The target is a DUF3846 domain-containing protein from an unclassified Pseudonocardia, and the sequence used may represent just one domain of it.

Target sequence: MNETATIKVMTIAPNGDLSDVELPSGNVLQGLYSAIGCHCVDLLRLTDTLDMWVDDDGLMNGSAVNMPATAVAHAFGWTHQIYAGTVVLAEHSANGDTVSLRPELRAAVRGILGA

The binder was a helical minibinder of 94 residues.

Starting sequence: RPLTDREKIRLAVQLFRIIRRAQADDEVSPEEREERDALVEKIQEALENIISEEQLDEISDDGDDVPVIPVSEEAYEEFMEAFREYLRERYLNN

A model of the two together, with the target as the first chain:
């Protein structure tokens, strides 16, 4: 039996590095804190399923501007803001649970960034 | 914070160049190529409302030397909408 289930999410670093990361499904918030490097996150719902998690204080704490993450947000229709620091892309279920990023969205993100 | 004009230009140019490189490498049917070429032409036309083709040709591969010119929110949003149509067709509708 598998007593620890994981979800597969994607990080985007300010330098453009993309990483696939597995987070424990029962400990998503701590996984986000670790992946982003912060203690307070904000959620941007880019679509009805696609989420971008960011450092809530990233624009005020000296984090590097993340133009790659900004490009992704703009490609999904959020064109008025710039974002800073490492971000996490994931999805949510109808119940509001954070779930894995599906393969076609992963491919779209890589396509947007030329990776 | 909102993007500066130069940030809008830099993003639009980077995205366009990525699409053009991908267009050159595609292995798709003639019908799919025609559809993609049409979407890329729409993106190129939208980019022309942001910068001229002459200006685009002068921007380095790094994109650090984009011109200092104003970019309307409407022109930038029209570019991004054309880009989203391409994105949907290439990655999300198949």
């Amino acid at each position: 039996m598998n007593e620890t289930a994981t979800i597969k999410v994607m990080t985007i670093a300010p330098n453009g590095d993309l990483s696939d990361v597995e987070l424990p499904s029962g400990n998503v918030l701590q996984g986000l804190y670790s992946a982003i490097g912060c203690h307070c996150v904000d959620l941007l719902r880019l679509t009805d399923t696609l989420d971008m998690w960011v450092d809530d204080d990233g624009l005020m704490n000296g984090s590097a501007v993340n133009m790659p993450a900004t490009a992704v947000a703009h490609a999904f229709g959020w064109t008025h803001q710039i974002y800073a620091g490492t971000v996490v892309l994931a999805e949510h279920s109808a119940n509001g649970d954070t779930v894995s990023l599906r393969p076609e969205l992963r491919a779209a993100v890589r396509g947007i960034l030329g990776a | 914070r909102p993007l500066t004009d130069r940030e809008k230009i830099r993003l639009a140019v980077q995205l366009f160049r990525i699409i053009r490189r991908a267009q050159a490498d595609d292995e798709v049917s003639p019908e799919e190529r025609e559809e993609r070429d049409a979407l890329v032409e729409k993106i190129q036309e939208a980019l022309e409302n942001i910068i001229s083709e002459e200006q685009l040709d002068e921007i380095s591969d790094d994109g650090d030397d984009v011109p200092v010119i104003p970019v309307s929110e409407e022109a930038y949003e029209e570019f991004m909408e054309a880009f989203r149509e391409y994105l949907r067709e290439r990655y999300l509708n198949n």

The site was a largely nonpolar surface formed by target helices bearing M67, A71, H74, A75, F76, L105, A108 and I112, bordered by a loop from G77 to I82. The binder met it with its N-terminal loop and helices 1 and 4. All structures and binding effects described here are computed estimates that only experiments could confirm. Each candidate was made from the incumbent, the best design up to that point, and compared with it.

The first candidate, R1K, ranked far lower than the starting design. Binder R1 had lain against target I82 and shared a backbone hydrogen bond with it, whereas the lysine variant could not be placed reliably. Lysine keeps both the charge and the backbone groups, so arginine's length or flat guanidinium group may have mattered.

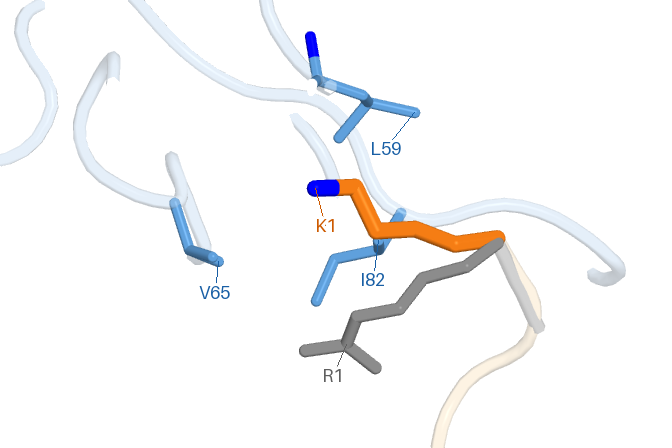
R1K laid onto the earlier pose near target L59, V65 and I82, with the old side chain gray, the new one orange and target residues blue. In every panel, a dashed line is a polar contact in that particular model; the text goes by what most predictions agree on, which may be fewer bonds.

I18F+E32Y+Y76F was computed to be unfavorable. In the binder, I18 of helix 1 had touched target L113 and G114, Y76 of helix 4 had hydrogen-bonded to target H74, and E32 had no steady contact. The new binding mode was uncertain. Added bulk at 18 and the missing hydroxyl at 76 were both plausible causes.

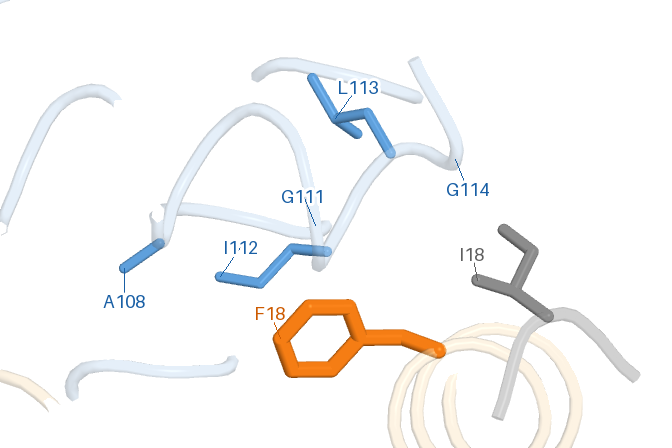
I18F beside target I112, L113 and G114.

R1F+M80T ranked much lower, and no dependable pose emerged. Besides replacing the terminal arginine, it changed binder M80 in helix 4, which had stretched across target H74, A75 and T79. Short, branched threonine could hardly cover that distance, although either mutation might have been responsible.

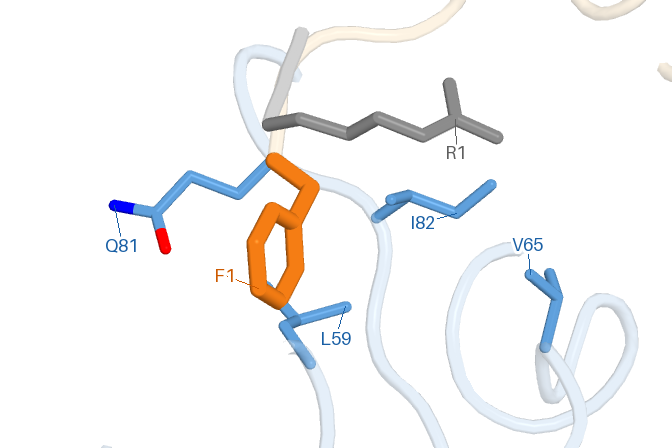
R1F laid onto the earlier pose near target V65, Q81 and I82.

L11A+R84S+L92I was computed to be strongly unfavorable. Binder L11 had covered target M67 and A71, and L92 had reached target L105. Binder R84 had run along target A75, F76 and G77 while hydrogen-bonding to the backbone of H74. With no trustworthy complex to inspect, the likeliest reading was that alanine and serine removed too much contact surface.

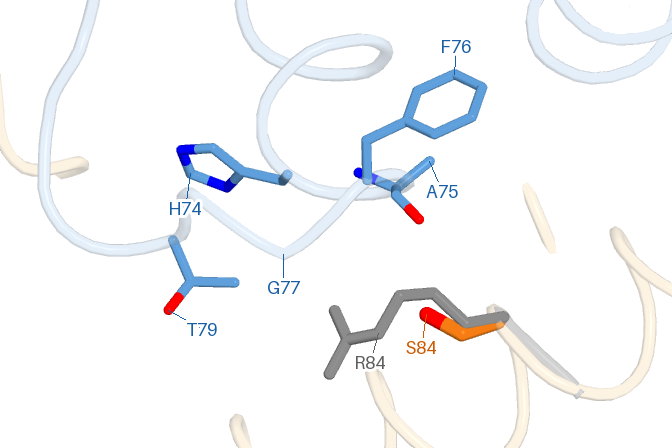
R84S laid onto the earlier pose beside target H74, A75, F76 and G77.

E7Y also ranked far below the incumbent. Binder E7, in helix 1, had rested against target M67. An aromatic ring is often a good partner for methionine, yet this variant found no well-defined position on the target.

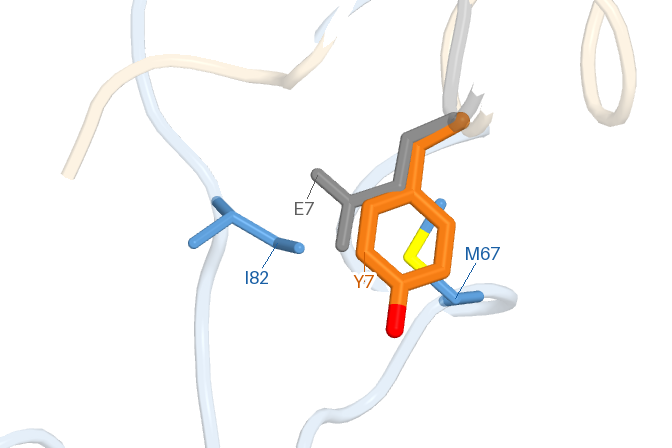
E7Y laid onto the earlier pose near target M67 and I82.

E7L was likewise computed to be highly unfavorable, again without a reliable pose. Since leucine is much smaller than tyrosine, bulk alone was an unlikely explanation. Both mutations removed a carboxylate, which may have had a role that the contact with target M67 did not reveal.

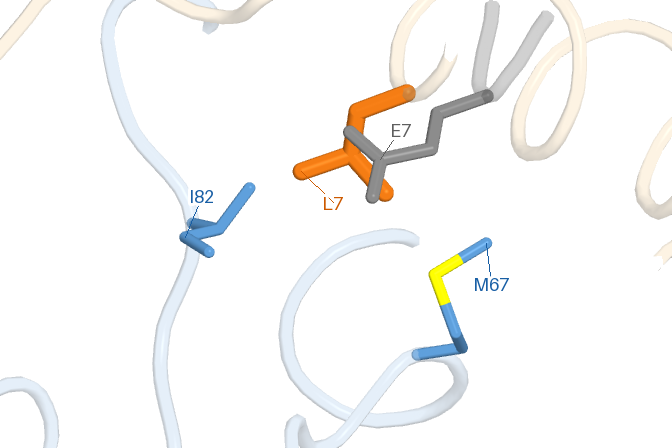
E7L near target M67 and I82.

L47F+I69S ranked lower and left the binding mode in doubt. Neither binder residue, L47 in helix 2 or I69 in a loop, had steadily touched the target, so contacts did not explain the result. The mutations may have disturbed the binder's own fold.

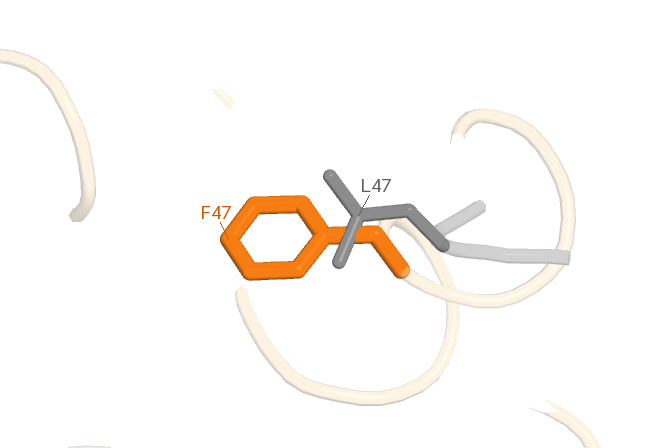
L47F, with no target residue close enough to be drawn.

L87I was computed to be favorable and became the incumbent. In helix 4, leucine had contacted target F76, A108 and I112, while isoleucine retained only I112. The two side chains are isomers, so branching nearer the backbone may have let the helix sit better on this nonpolar patch. A design could evidently improve while a residue touched fewer partners.

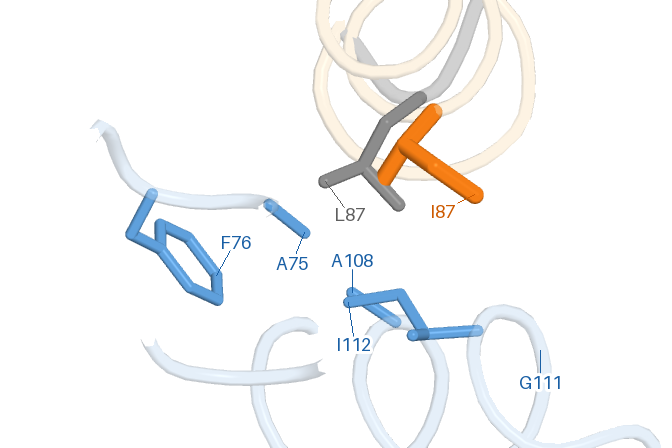
L87I among target A75, F76, A108 and I112.

L11Q+F83L ranked far lower than the new incumbent and could not be positioned with confidence. It put a polar amide where binder L11 had met target M67 and A71, and removed the ring with which binder F83 had met target A75 and I112. Burying an amide without a hydrogen-bonding partner is costly, but that effect was not isolated.

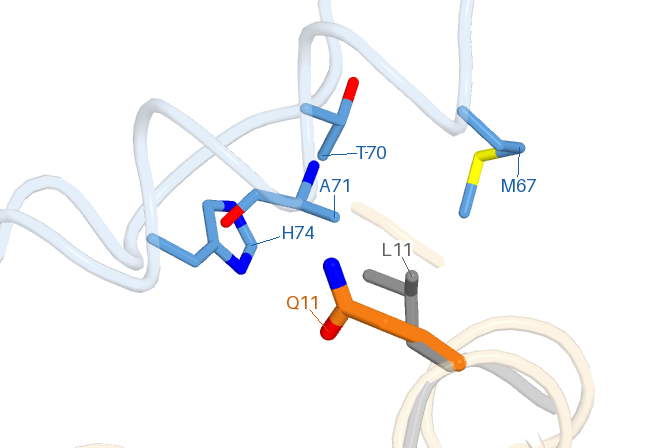
L11Q laid onto the earlier pose beside target M67, T70, A71 and H74.

For R1L+I18S+M80I, the computed effect was severely unfavorable. The binder lost the side chains that had met target I82, the L113–G114 end of the site and the H74–T79 region, and its placement became uncertain. Replacing R1 alone had already been costly, so little could be concluded about positions 18 and 80.

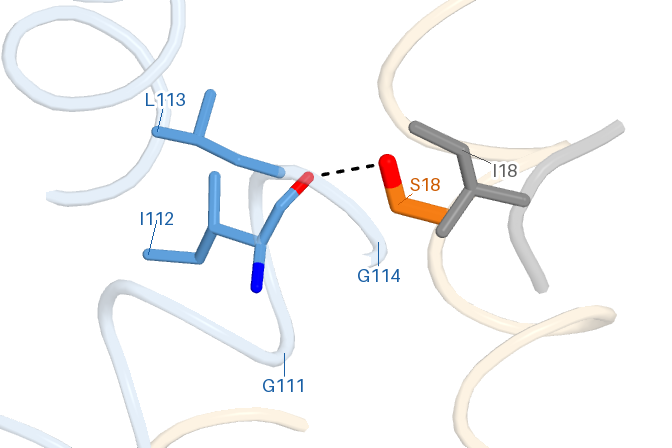
I18S near target I112, L113 and G114.

E7D+R84H+Y91F fell far below the incumbent in rank, with no credible pose. Aspartate kept the charge at binder position 7 but shortened the reach toward target M67. Histidine probably could not reproduce arginine's bond to the target H74 backbone. Phenylalanine removed the hydroxyl of binder Y91, which had lain over target A107, A108 and G111. Their separate effects remained unknown.

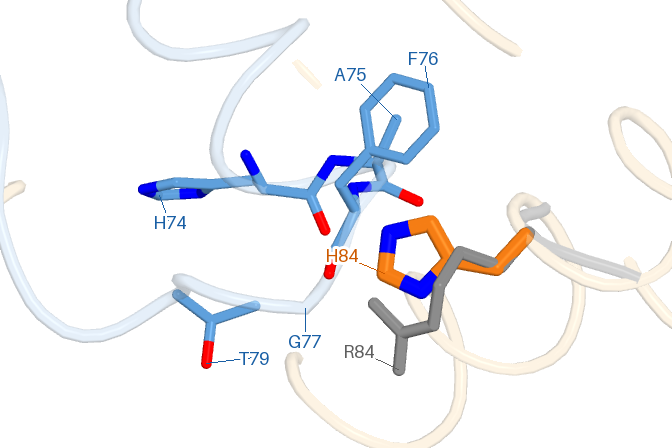
R84H laid onto the earlier pose beside target H74, A75, F76 and G77.

K8R+I18A+F83I ranked higher, and all three mutations were carried forward. Binder position 8 had no steady target contact before or after. A18 kept target L113 but let go of G114, and I83 kept A75 but gave up I112. Elsewhere, binder L15 gained target A71, I87 gained F76, and E73 formed a hydrogen bond to H80. Binder R84 lost its H74 backbone bond and its A75 contact, and Y91 left G111. Smaller nonpolar side chains may have allowed the helices to settle differently, though no single mutation could be credited.

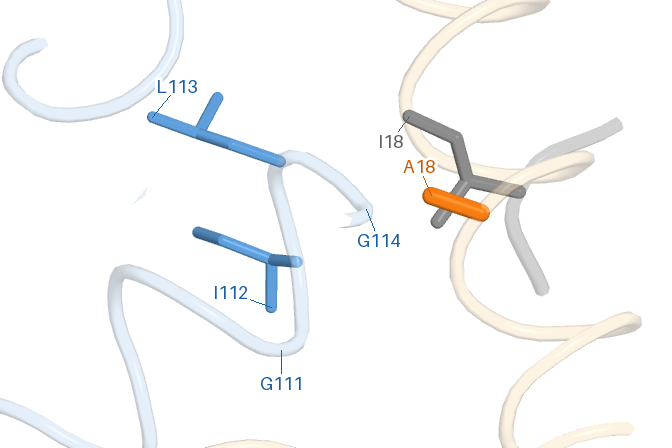
I18A near target I112, L113 and G114.

E73D ranked about level with the incumbent and was not kept. The shorter acid lost the newly formed hydrogen bond from binder helix 4 to target H80. That bond apparently contributed little, as is common where water competes for polar groups.

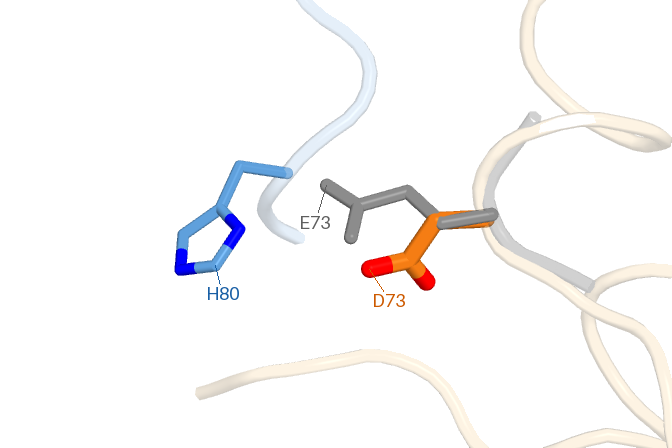
E73D near target H80.

D26E was computed to be essentially neutral, so the incumbent stood. This binder loop position had no lasting target contact with either side chain, and the mutation preserved its charge.

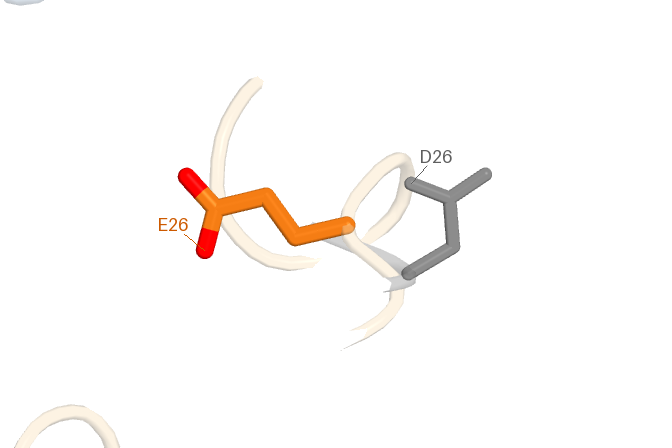
D26E, with no target residue near enough to be shown.

Q14M+L92F was computed to be favorable and supplied the next incumbent. In binder helix 1, Q14 had made no steady contact, but M14 reached target M67. In helix 4, L92 had touched target E104 and L105, whereas F92 met T47, F76 and L105. Binder E77 gained a hydrogen bond to target T79 and R84 recovered its bond to the H74 backbone. Meanwhile binder L15, Y76 and Y91 parted from target I112, T79 and A107, respectively. Added nonpolar contact at opposite ends of the site plausibly explained the gain, which belonged to the pair.

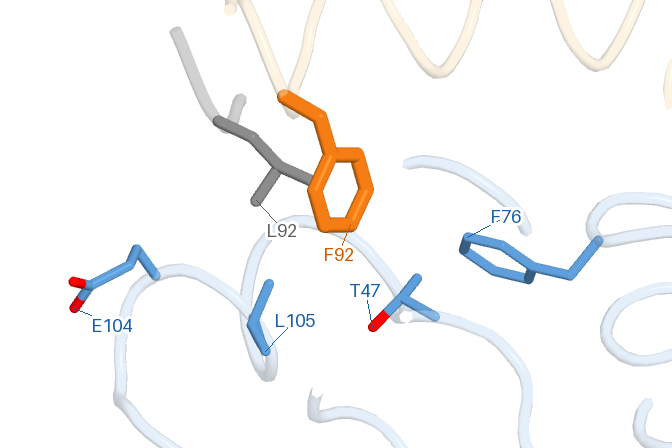
L92F among target T47, F76, E104 and L105.

L3F+E77V ranked much lower. In the binder's N-terminal loop, F3 kept target H74 but exchanged Q81 for I82. V77 only grazed target T79 and could not form glutamate's hydrogen bond to it. Binder R84 also lost its bond to the H74 backbone, while F92 gained target A108. The lost polar contacts may have outweighed the new nonpolar ones, though the two mutations were not separated.

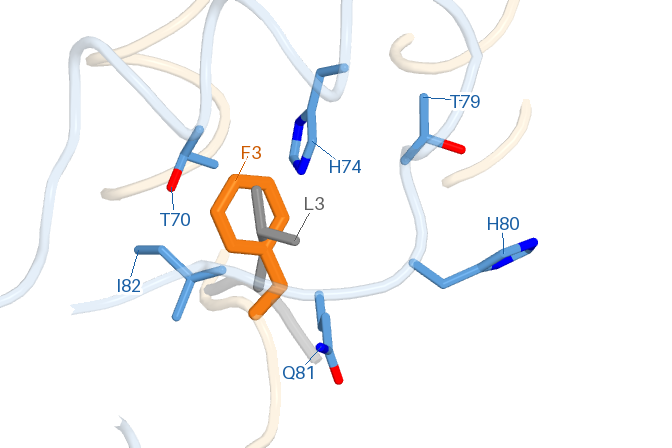
L3F beside target H74, Q81 and I82.

Y91T was computed to be very unfavorable. Binder Y91 had by then covered target A108 and G111, while threonine reached only A108. Alanine and glycine leave a flat stretch of helix that suits an aromatic ring, and threonine probably left it too exposed.

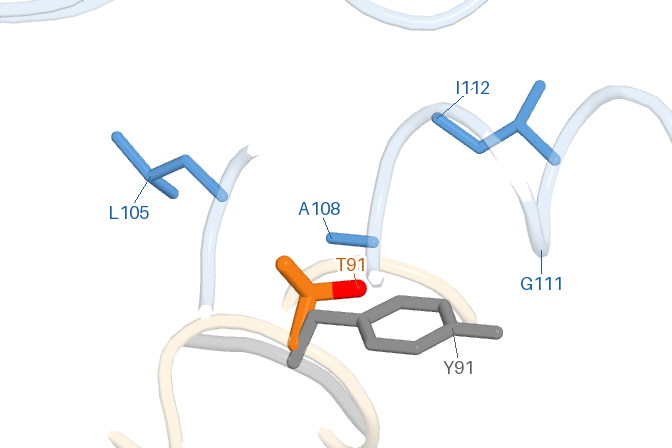
Y91T near target A108, G111 and I112.

The best design overall was therefore the incumbent produced by Q14M+L92F, carrying K8R+Q14M+I18A+F83I+L87I+L92F. It ranked far higher than the starting design, and its interface was predicted with confidence.

Final sequence: RPLTDRERIRLAVMLFRAIRRAQADDEVSPEEREERDALVEKIQEALENIISEEQLDEISDDGDDVPVIPVSEEAYEEFMEAIREYIRERYFNN

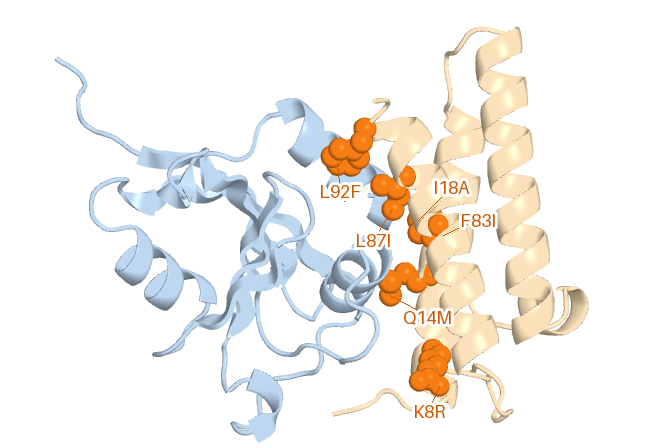
The final complex, with the target pale blue, the binder pale orange and side chains that differ from the start as orange spheres.

Taken together, the predictions favored a nonpolar binding face with a few polar anchors. In binder helix 1, L11 and M14 covered target M67, L15 met A71, and a small alanine sufficed beside L113. In helix 4, M80 spanned target H74 and T79, branched I83 and I87 fitted the patch around A75, F76 and I112, and aromatic Y91 and F92 covered A108, G111 and the T47–F76–L105 corner. Binder Y76, E77 and R84 supplied hydrogen bonds to target H74 and T79, while R1 and E7 lay against I82 and M67.

Single mutations gave the firmest guidance, favoring arginine over lysine at binder position 1, glutamate over tyrosine or leucine at 7, isoleucine over leucine at 87, and tyrosine over threonine at 91. Combined mutations argued more tentatively against a small or polar residue at 11, shorter side chains at 80 and 84, and loss of the hydrogen-bonding groups at 76 and 77.